User: The target is a ferredoxin from Alphaproteobacteria: MTRLVFIEPSGNRCEIDAADGESVMQAATAKGIAGIDAECGGSCMCATCHCLVVDAVNPLPDMQSAEADTLEFTAHQMHDNSRLTCQLTVTPTMDGTVFQVIGR

The starting nanobody, numbered sequentially like the target, is: QVQLQESGGGLVQAGGSLRLSCAASGSISNIIIMGWYRQAPGKQRELVAAINENGITMYANSVKGRFTISRDNAANTVYLQMNSLKPEDTAVYYCNVLEEINVYGDYEYWGQGTQVTVSS

The two are predicted to dock like this:
Amino acid sequence: MTRLVFIEPSGNRCEIDAADGESVMQAATAKGIAGIDAECGGSCMCATCHCLVVDAVNPLPDMQSAEADTLEFTAHQMHDNSRLTCQLTVTPTMDGTVFQVIGR
Amino acid sequence: QVQLQESGGGLVQAGGSLRLSCAASGSISNIIIMGWYRQAPGKQRELVAAINENGITMYANSVKGRFTISRDNAANTVYLQMNSLKPEDTAVYYCNVLEEINVYGDYEYWGQGTQVTVSS
Repeated sequence: MTRLVFIEPSGNRCEIDAADGESVMQAATAKGIAGIDAECGGSCMCATCHCLVVDAVNPLPDMQSAEADTLEFTAHQMHDNSRLTCQLTVTPTMDGTVFQVIGR
Repeated sequence: QVQLQESGGGLVQAGGSLRLSCAASGSISNIIIMGWYRQAPGKQRELVAAINENGITMYANSVKGRFTISRDNAANTVYLQMNSLKPEDTAVYYCNVLEEINVYGDYEYWGQGTQVTVSS
């Protein structure tokens, strides 16, 4: 189990235990984290799982071009620390990572 | 509910042109992306072109320079002008619409598909 922290749109901080191997979005949705919505319907162009990485002990995996393209095309604003949590797989190296939920 | 009505497919000789249309109707609040995808037999569905609410376009590399996407926001309609068609463009073409519910959620709609066949 890997510990993840989410800052919900309200400002509430929520700590969850996530199973290794699932996506960060799946872990957040399973625990009811506000502001992270259902998966997009097959186009892969939605950005509803958009979060900012506010703090991380270890570097997260590099953003691949498809993730960057989706953020640039679909998100209201892409930030230097933007990630699509559906593209992040939970690993023990992510322990203590803090995500800010911002949506599209 | 949003309904999508596609038109413009058909059979055309290589080097020819077709124009696809997709009109979205129904209870529509905020369409953020309209696009075209295609699926040839035995292949996965792939993006052809998309246009966002700001008019920015995205194209598959295989169609750049030949296909042009545009939208008419007043009519909630997206178009795909396909020029210099090749046999490898043969596929079922699907209209796709992404409606934003709020910044945290959306709805995605797909058309029924229209066959495009390019003969050599």

Advisor: All structures and outcomes here are computed predictions, not measurements.

User: What happens with leucine in place of the binder's Ile32, glycine in place of Glu53, lysine in place of Asp106 and isoleucine in place of Glu108?

Advisor: Ile32 rests against target Arg104, which forms a salt bridge with Glu53. Asp106 grazes target Asp37, Cys46 and Thr48, while Glu108 hydrogen-bonds to target Gly41 and Ser43. Predicted affinity is far lower, so the starting design stays. No reliable pose emerges; losing both glutamates' polar contacts may contribute.

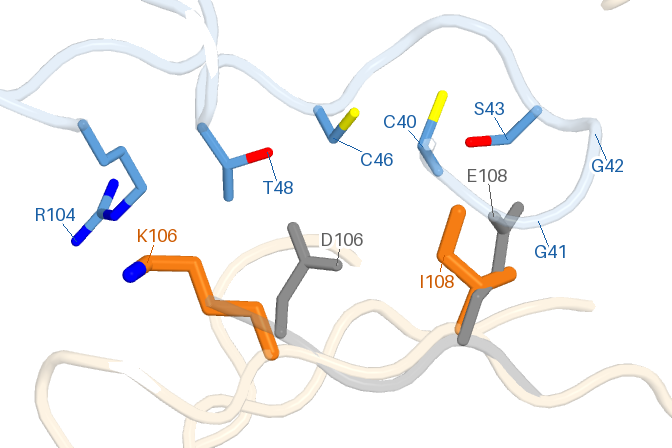
Isoleucine in place of Glu108 and lysine in place of Asp106 are overlaid on the earlier pose near target Gly41, Ser43 and Cys46, with old side chains gray, new ones orange and target residues blue. Dashes in these pictures mark polar contacts in a single prediction; some don't hold up in repeat predictions, and the text doesn't count them.

User: What about phenylalanine in place of Tyr104?

Advisor: Tyr104 lies against target Pro9, Gly35, Ile102 and Gly103. The mutation is predicted to be tolerated, but is not kept. Phenylalanine retains those contacts and also meets target Val101, suggesting that the hydroxyl is dispensable.

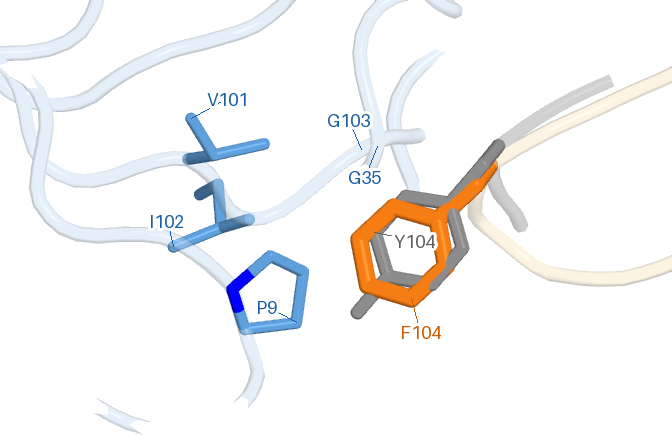
Phenylalanine in place of Tyr104, with target Pro9, Gly35 and Ile102.

User: And lysine in place of Gly105?

Advisor: Gly105 only brushes target Asp37 and Thr48. This mutant is predicted to bind more tightly and becomes the best design so far. Lysine touches the same pair just as lightly, though its charge may favor the aspartate. Elsewhere, Asp106 replaces Glu53 in a salt bridge to target Arg104, and packing is lost between Glu100 and that arginine and between Ile33 and target Met45. The contacts do not clearly explain the gain.

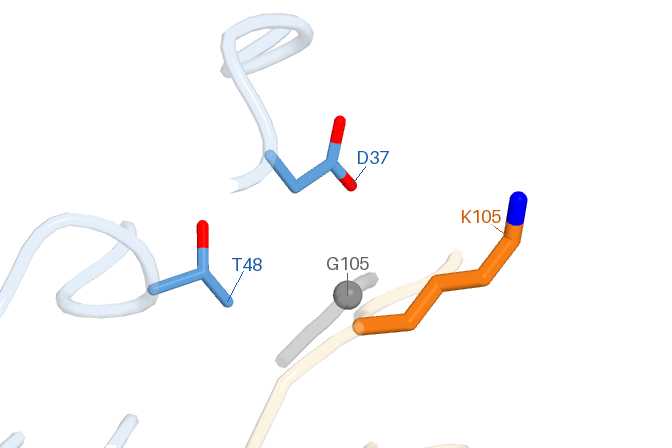
Lysine in place of Gly105, with target Asp37 and Thr48.

User: How about lysine in place of Ile56 and alanine in place of Asp106?

Advisor: Ile56 grazes target Phe73, and Asp106 pairs with target Arg104. Predicted affinity is higher, and both mutations carry forward. Lys56 packs against Phe73, while Ala106 skims target Glu39, Cys46 and Thr48. The contacts just lost by Ile33, Glu53 and Glu100 return, although hydrogen bonds from Tyr37 to target Ser43 and from Glu100 to target His76 disappear. Better coverage of the ring or less competition for the arginine could be responsible.

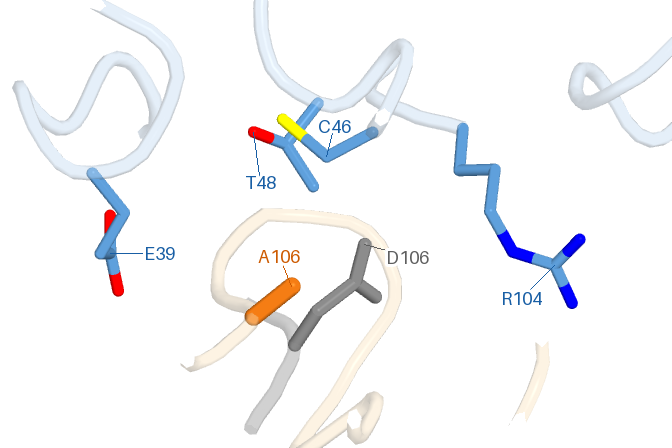
Alanine in place of Asp106, with target Glu39, Cys46, Thr48 and Arg104.

User: What does arginine in place of Lys56 do?

Advisor: Lys56 leans on target Phe73. Predicted affinity is about the same, so lysine stays. Arginine adds a hydrogen bond to the backbone of target Glu72, but the ring packing that both side chains provide may matter more.

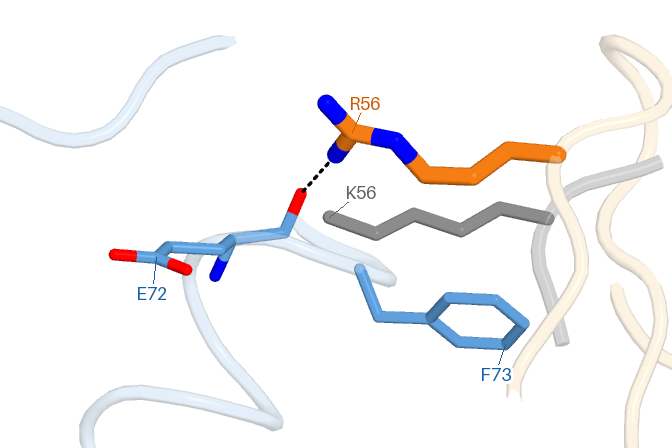
Arginine in place of Lys56, with target Glu72 and Phe73.

User: And valine in place of Ile32 with methionine in place of Ile33?

Advisor: Ile32 touches target Arg104, and Ile33 sits against target Met45, Phe73 and Thr74. The mutant is a poorer predicted binder and is dropped. Val32 still reaches Arg104, but Met33 keeps only Phe73. Branched isoleucine probably fills this patch better, though neither mutation is isolated.

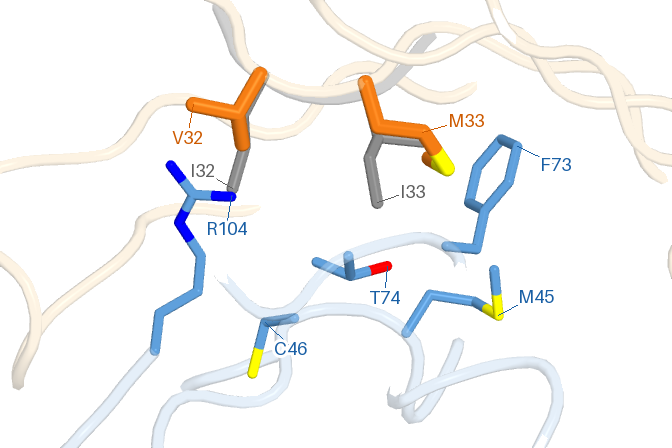
Methionine in place of Ile33 and valine in place of Ile32, with target Met45, Phe73, Thr74 and Arg104.

User: What about lysine in place of Tyr104 and leucine in place of Ala106?

Advisor: Tyr104 covers target Pro9, Gly35 and Val101 through Gly103; Ala106 lightly touches target Glu39, Cys46 and Thr48. The pair is predicted to be severely damaging and is discarded. The binder cannot be placed with confidence. A charge may suit the largely nonpolar patch poorly, or leucine may crowd its neighbors.

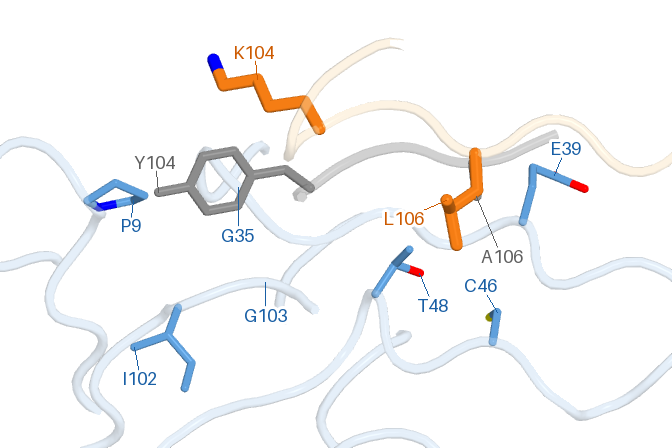
Lysine in place of Tyr104 and leucine in place of Ala106, with target Pro9, Gly35, Cys46 and Ile102.

User: And leucine in place of Thr57 with glutamine in place of Val103?

Advisor: Thr57 brushes target Phe73. Val103 packs against target Gly103 and Arg104, bonding backbone to backbone with the latter. Predicted affinity is essentially unchanged, and the pair is not adopted. Leu57 stays peripheral, Gln103 trades the packing for a hydrogen bond to target Ile102's backbone, and Glu108 gains contact with target Cys40. The bond to Arg104 survives, presumably because it needs no particular side chain.

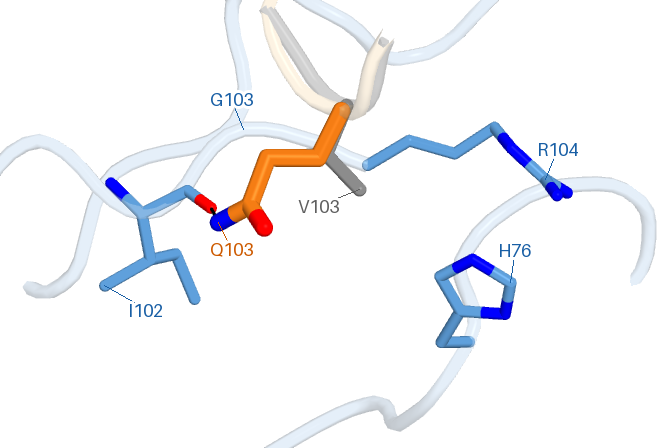
Glutamine in place of Val103, with target Ile102, Gly103 and Arg104.

User: What follows from arginine in place of Asn54, leucine in place of Thr57, isoleucine in place of Leu98 and threonine in place of Asn102?

Advisor: Neither asparagine has a lasting target contact, Thr57 grazes target Phe73, and Leu98 meets target Cys46. The combination is predicted to be advantageous and becomes the best design so far. Ile98 reaches both target Met45 and Cys46. Arg54 hydrogen-bonds to Phe73's backbone, despite the like charge of target Arg104 nearby. Leu57 and Thr102 only skim target Phe73 and Thr48, respectively. The extra packing and hydrogen bond may help, but no single mutation can be credited.

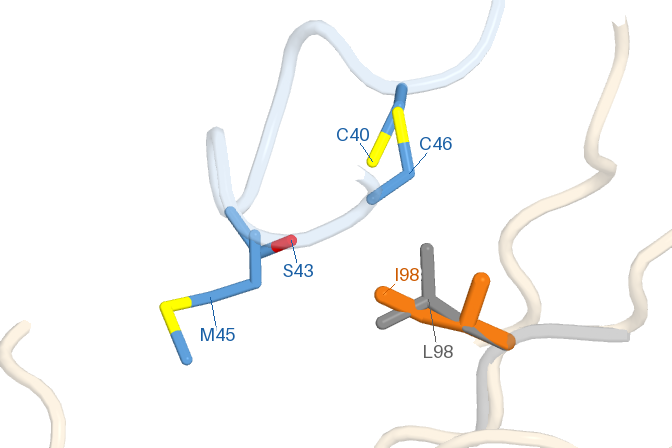
Isoleucine in place of Leu98, with target Met45 and Cys46.

User: How about phenylalanine in place of Ser29 and valine in place of Tyr107?

Advisor: Ser29 has no steady partner on the target, and Tyr107 just reaches target Glu39. The pair is predicted to be tolerated and is not kept. Neither new residue engages the target, which probably explains this.

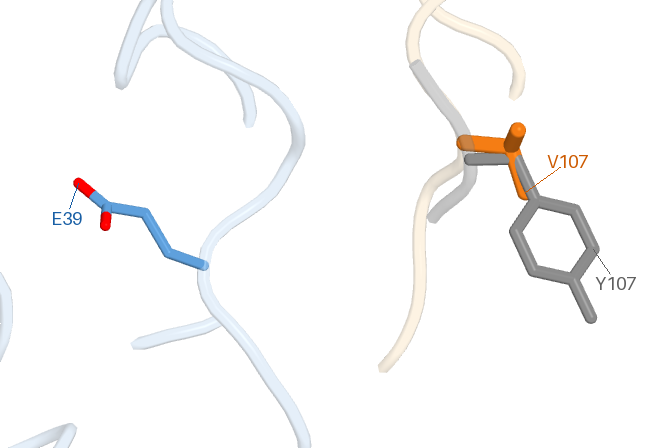
Valine in place of Tyr107, with target Glu39.

User: And phenylalanine in place of Ser29 with glutamate in place of Tyr107?

Advisor: Again, the only contact at stake is Tyr107's light touch on target Glu39. Predicted affinity holds level, and the design stays as it is. Neither replacement makes a persistent contact, so the added charge seems too remote to matter.

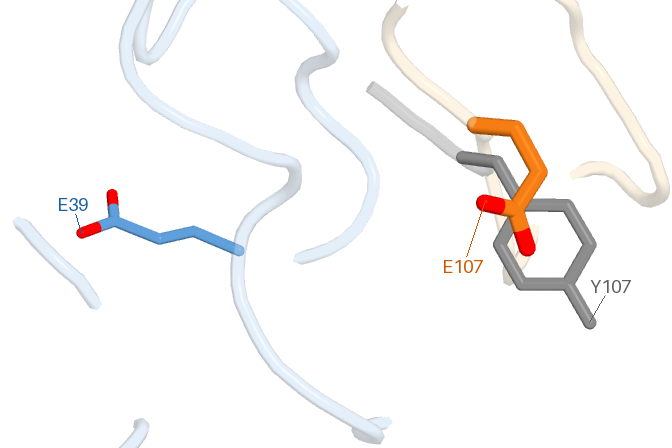
Glutamate in place of Tyr107, with target Glu39.

User: What about glutamine in place of Ile32, arginine in place of Lys56, asparagine in place of Glu100 and serine in place of Tyr104?

Advisor: Ile32 and Glu100 both touch target Arg104, with Glu100 forming a salt bridge. Lys56 meets target Phe73, and Tyr104 covers the patch around target Pro9. The mutant is predicted to bind far more weakly and is dropped. It has no dependable pose. Arg56 was tolerated alone, so losing the aromatic ring and the Arg104 contacts is the likelier cause.

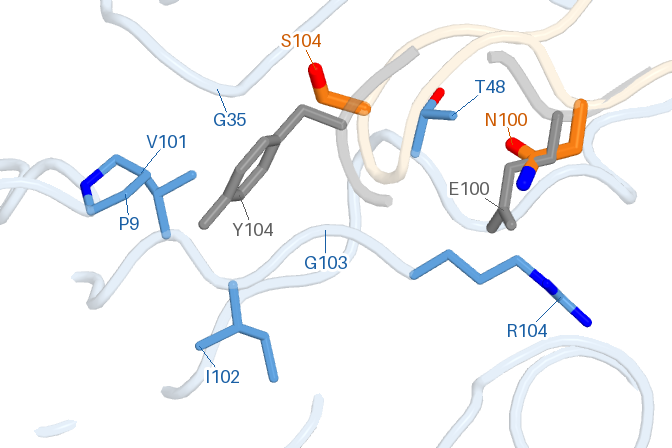
Serine in place of Tyr104 and asparagine in place of Glu100, with target Pro9, Gly35, Ile102 and Arg104.

User: And phenylalanine in place of Tyr104 with valine in place of Tyr107?

Advisor: Tyr104 spans target Pro9, Gly35 and Val101 through Gly103, while Tyr107 grazes target Glu39. This is a comparable predicted binder and is not adopted. Val107 makes no stable contact, and Phe104 preserves the whole patch, again suggesting that the ring is what counts.

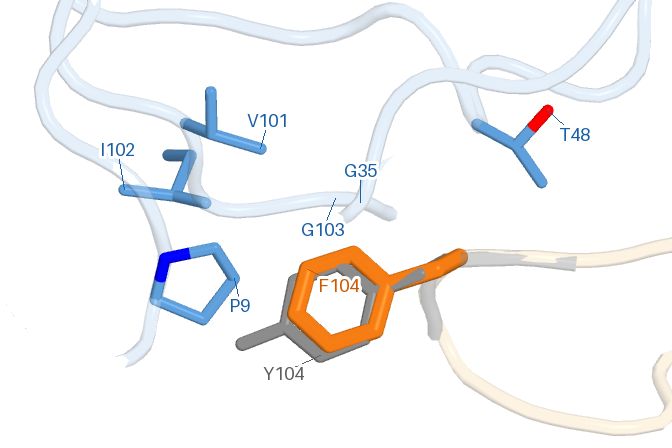
Phenylalanine in place of Tyr104, with target Pro9, Gly35 and Val101 through Gly103.

User: What happens with leucine in place of Ile32, glycine in place of Leu57, glutamate in place of Tyr104 and lysine in place of Tyr107?

Advisor: Ile32 contacts target Arg104, and Tyr104 covers the same patch. Leu57 and Tyr107 brush target Phe73 and Glu39, respectively. Predicted affinity is much lower, so none is kept. Glu104 retains only target Pro9 and Gly35. Lys56 loses its packing against Phe73, and Glu108 loses a hydrogen bond to target Gly42 and packing against Ser43. Leu32 adds target Thr74 and Arg54 bonds to target Glu72's backbone, while Gly57 stays marginal and Lys107 has no steady contact. Exchanging the ring at 104 for a charge plausibly loosens the interface, though the other mutations may contribute.

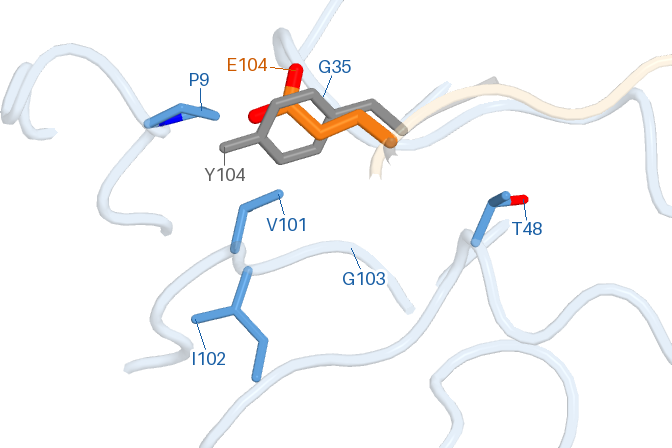
Glutamate in place of Tyr104, with target Pro9, Gly35 and Val101 through Gly103.

User: How about aspartate in place of Glu53, phenylalanine in place of Leu57, isoleucine in place of Met58 and leucine in place of Glu108?

Advisor: Glu53 pairs with target Arg104, and Leu57 skims target Phe73. Met58 lies against target Met45, Asp69 and Phe73, while Glu108 hydrogen-bonds to target Gly42 and Ser43. The set is predicted to be damaging and is discarded. The shorter Asp53 loses the salt bridge, Ile58 keeps only Phe73, and Leu108 exchanges the hydrogen bonds for contact with target Cys40. Phe57 remains peripheral. These losses likely outweigh a new bond from Arg54 to target Ala75's backbone.

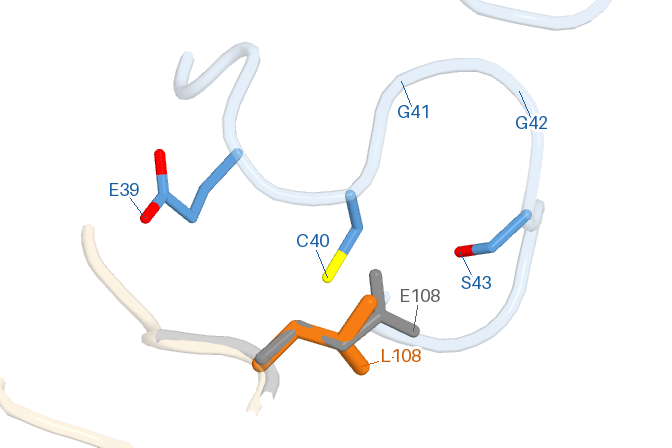
Leucine in place of Glu108, with target Cys40, Gly42 and Ser43.

User: And valine in place of Tyr107 alone?

Advisor: Tyr107 scarcely reaches target Glu39. The mutation is predicted to be neutral, and tyrosine stays. Valine gives up that contact, which apparently contributes little.

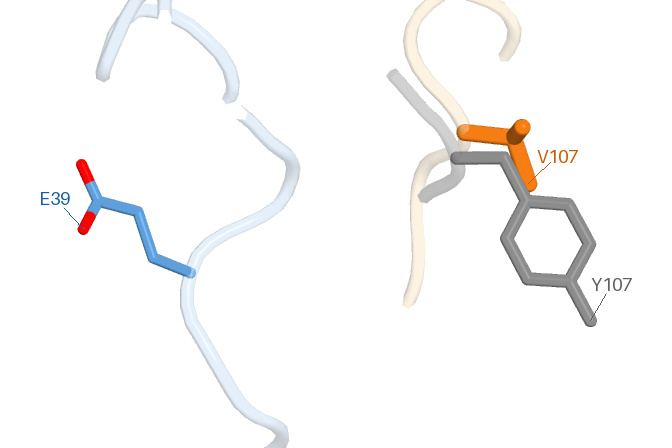
Valine in place of Tyr107, with target Glu39.

User: Which design is best overall?

Advisor: It carries Arg54, Lys56, Leu57, Ile98, Thr102, Lys105 and Ala106. Its predicted affinity is far higher than the starting design's, with moderate confidence in the modelled interface. Its sequence is: QVQLQESGGGLVQAGGSLRLSCAASGSISNIIIMGWYRQAPGKQRELVAAINERGKLMYANSVKGRFTISRDNAANTVYLQMNSLKPEDTAVYYCNVIEEITVYKAYEYWGQGTQVTVSS

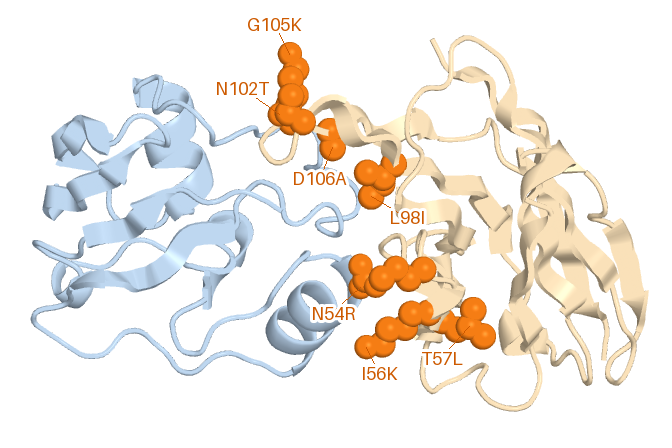
The whole final complex, with the target pale blue, the binder pale orange and side chains that differ from the start as orange spheres.

User: What does this target want from a binder?

Advisor: The predictions favor an aromatic ring at binder position 104, against target Pro9, Gly35 and Val101 through Gly103. Around target Met45, Cys46 and Phe73, they favor hydrophobic packing from Ile33, Met58 and Ile98, a long lysine or arginine at 56, and hydrogen bonds from Asn52 and Arg54 to Phe73's backbone. Glutamates at 53 and 100 suit target Arg104, and another at 108 suits the loop around target Ser43. Lysine is favored over glycine at 105, while binder positions 29, 57 and 107 appear permissive.

The changes to avoid are charged or small residues at 104, replacement of those glutamates, and reduced packing at 33 or 58. Each warning comes from mutants with several mutations, so the individual costs are inferred.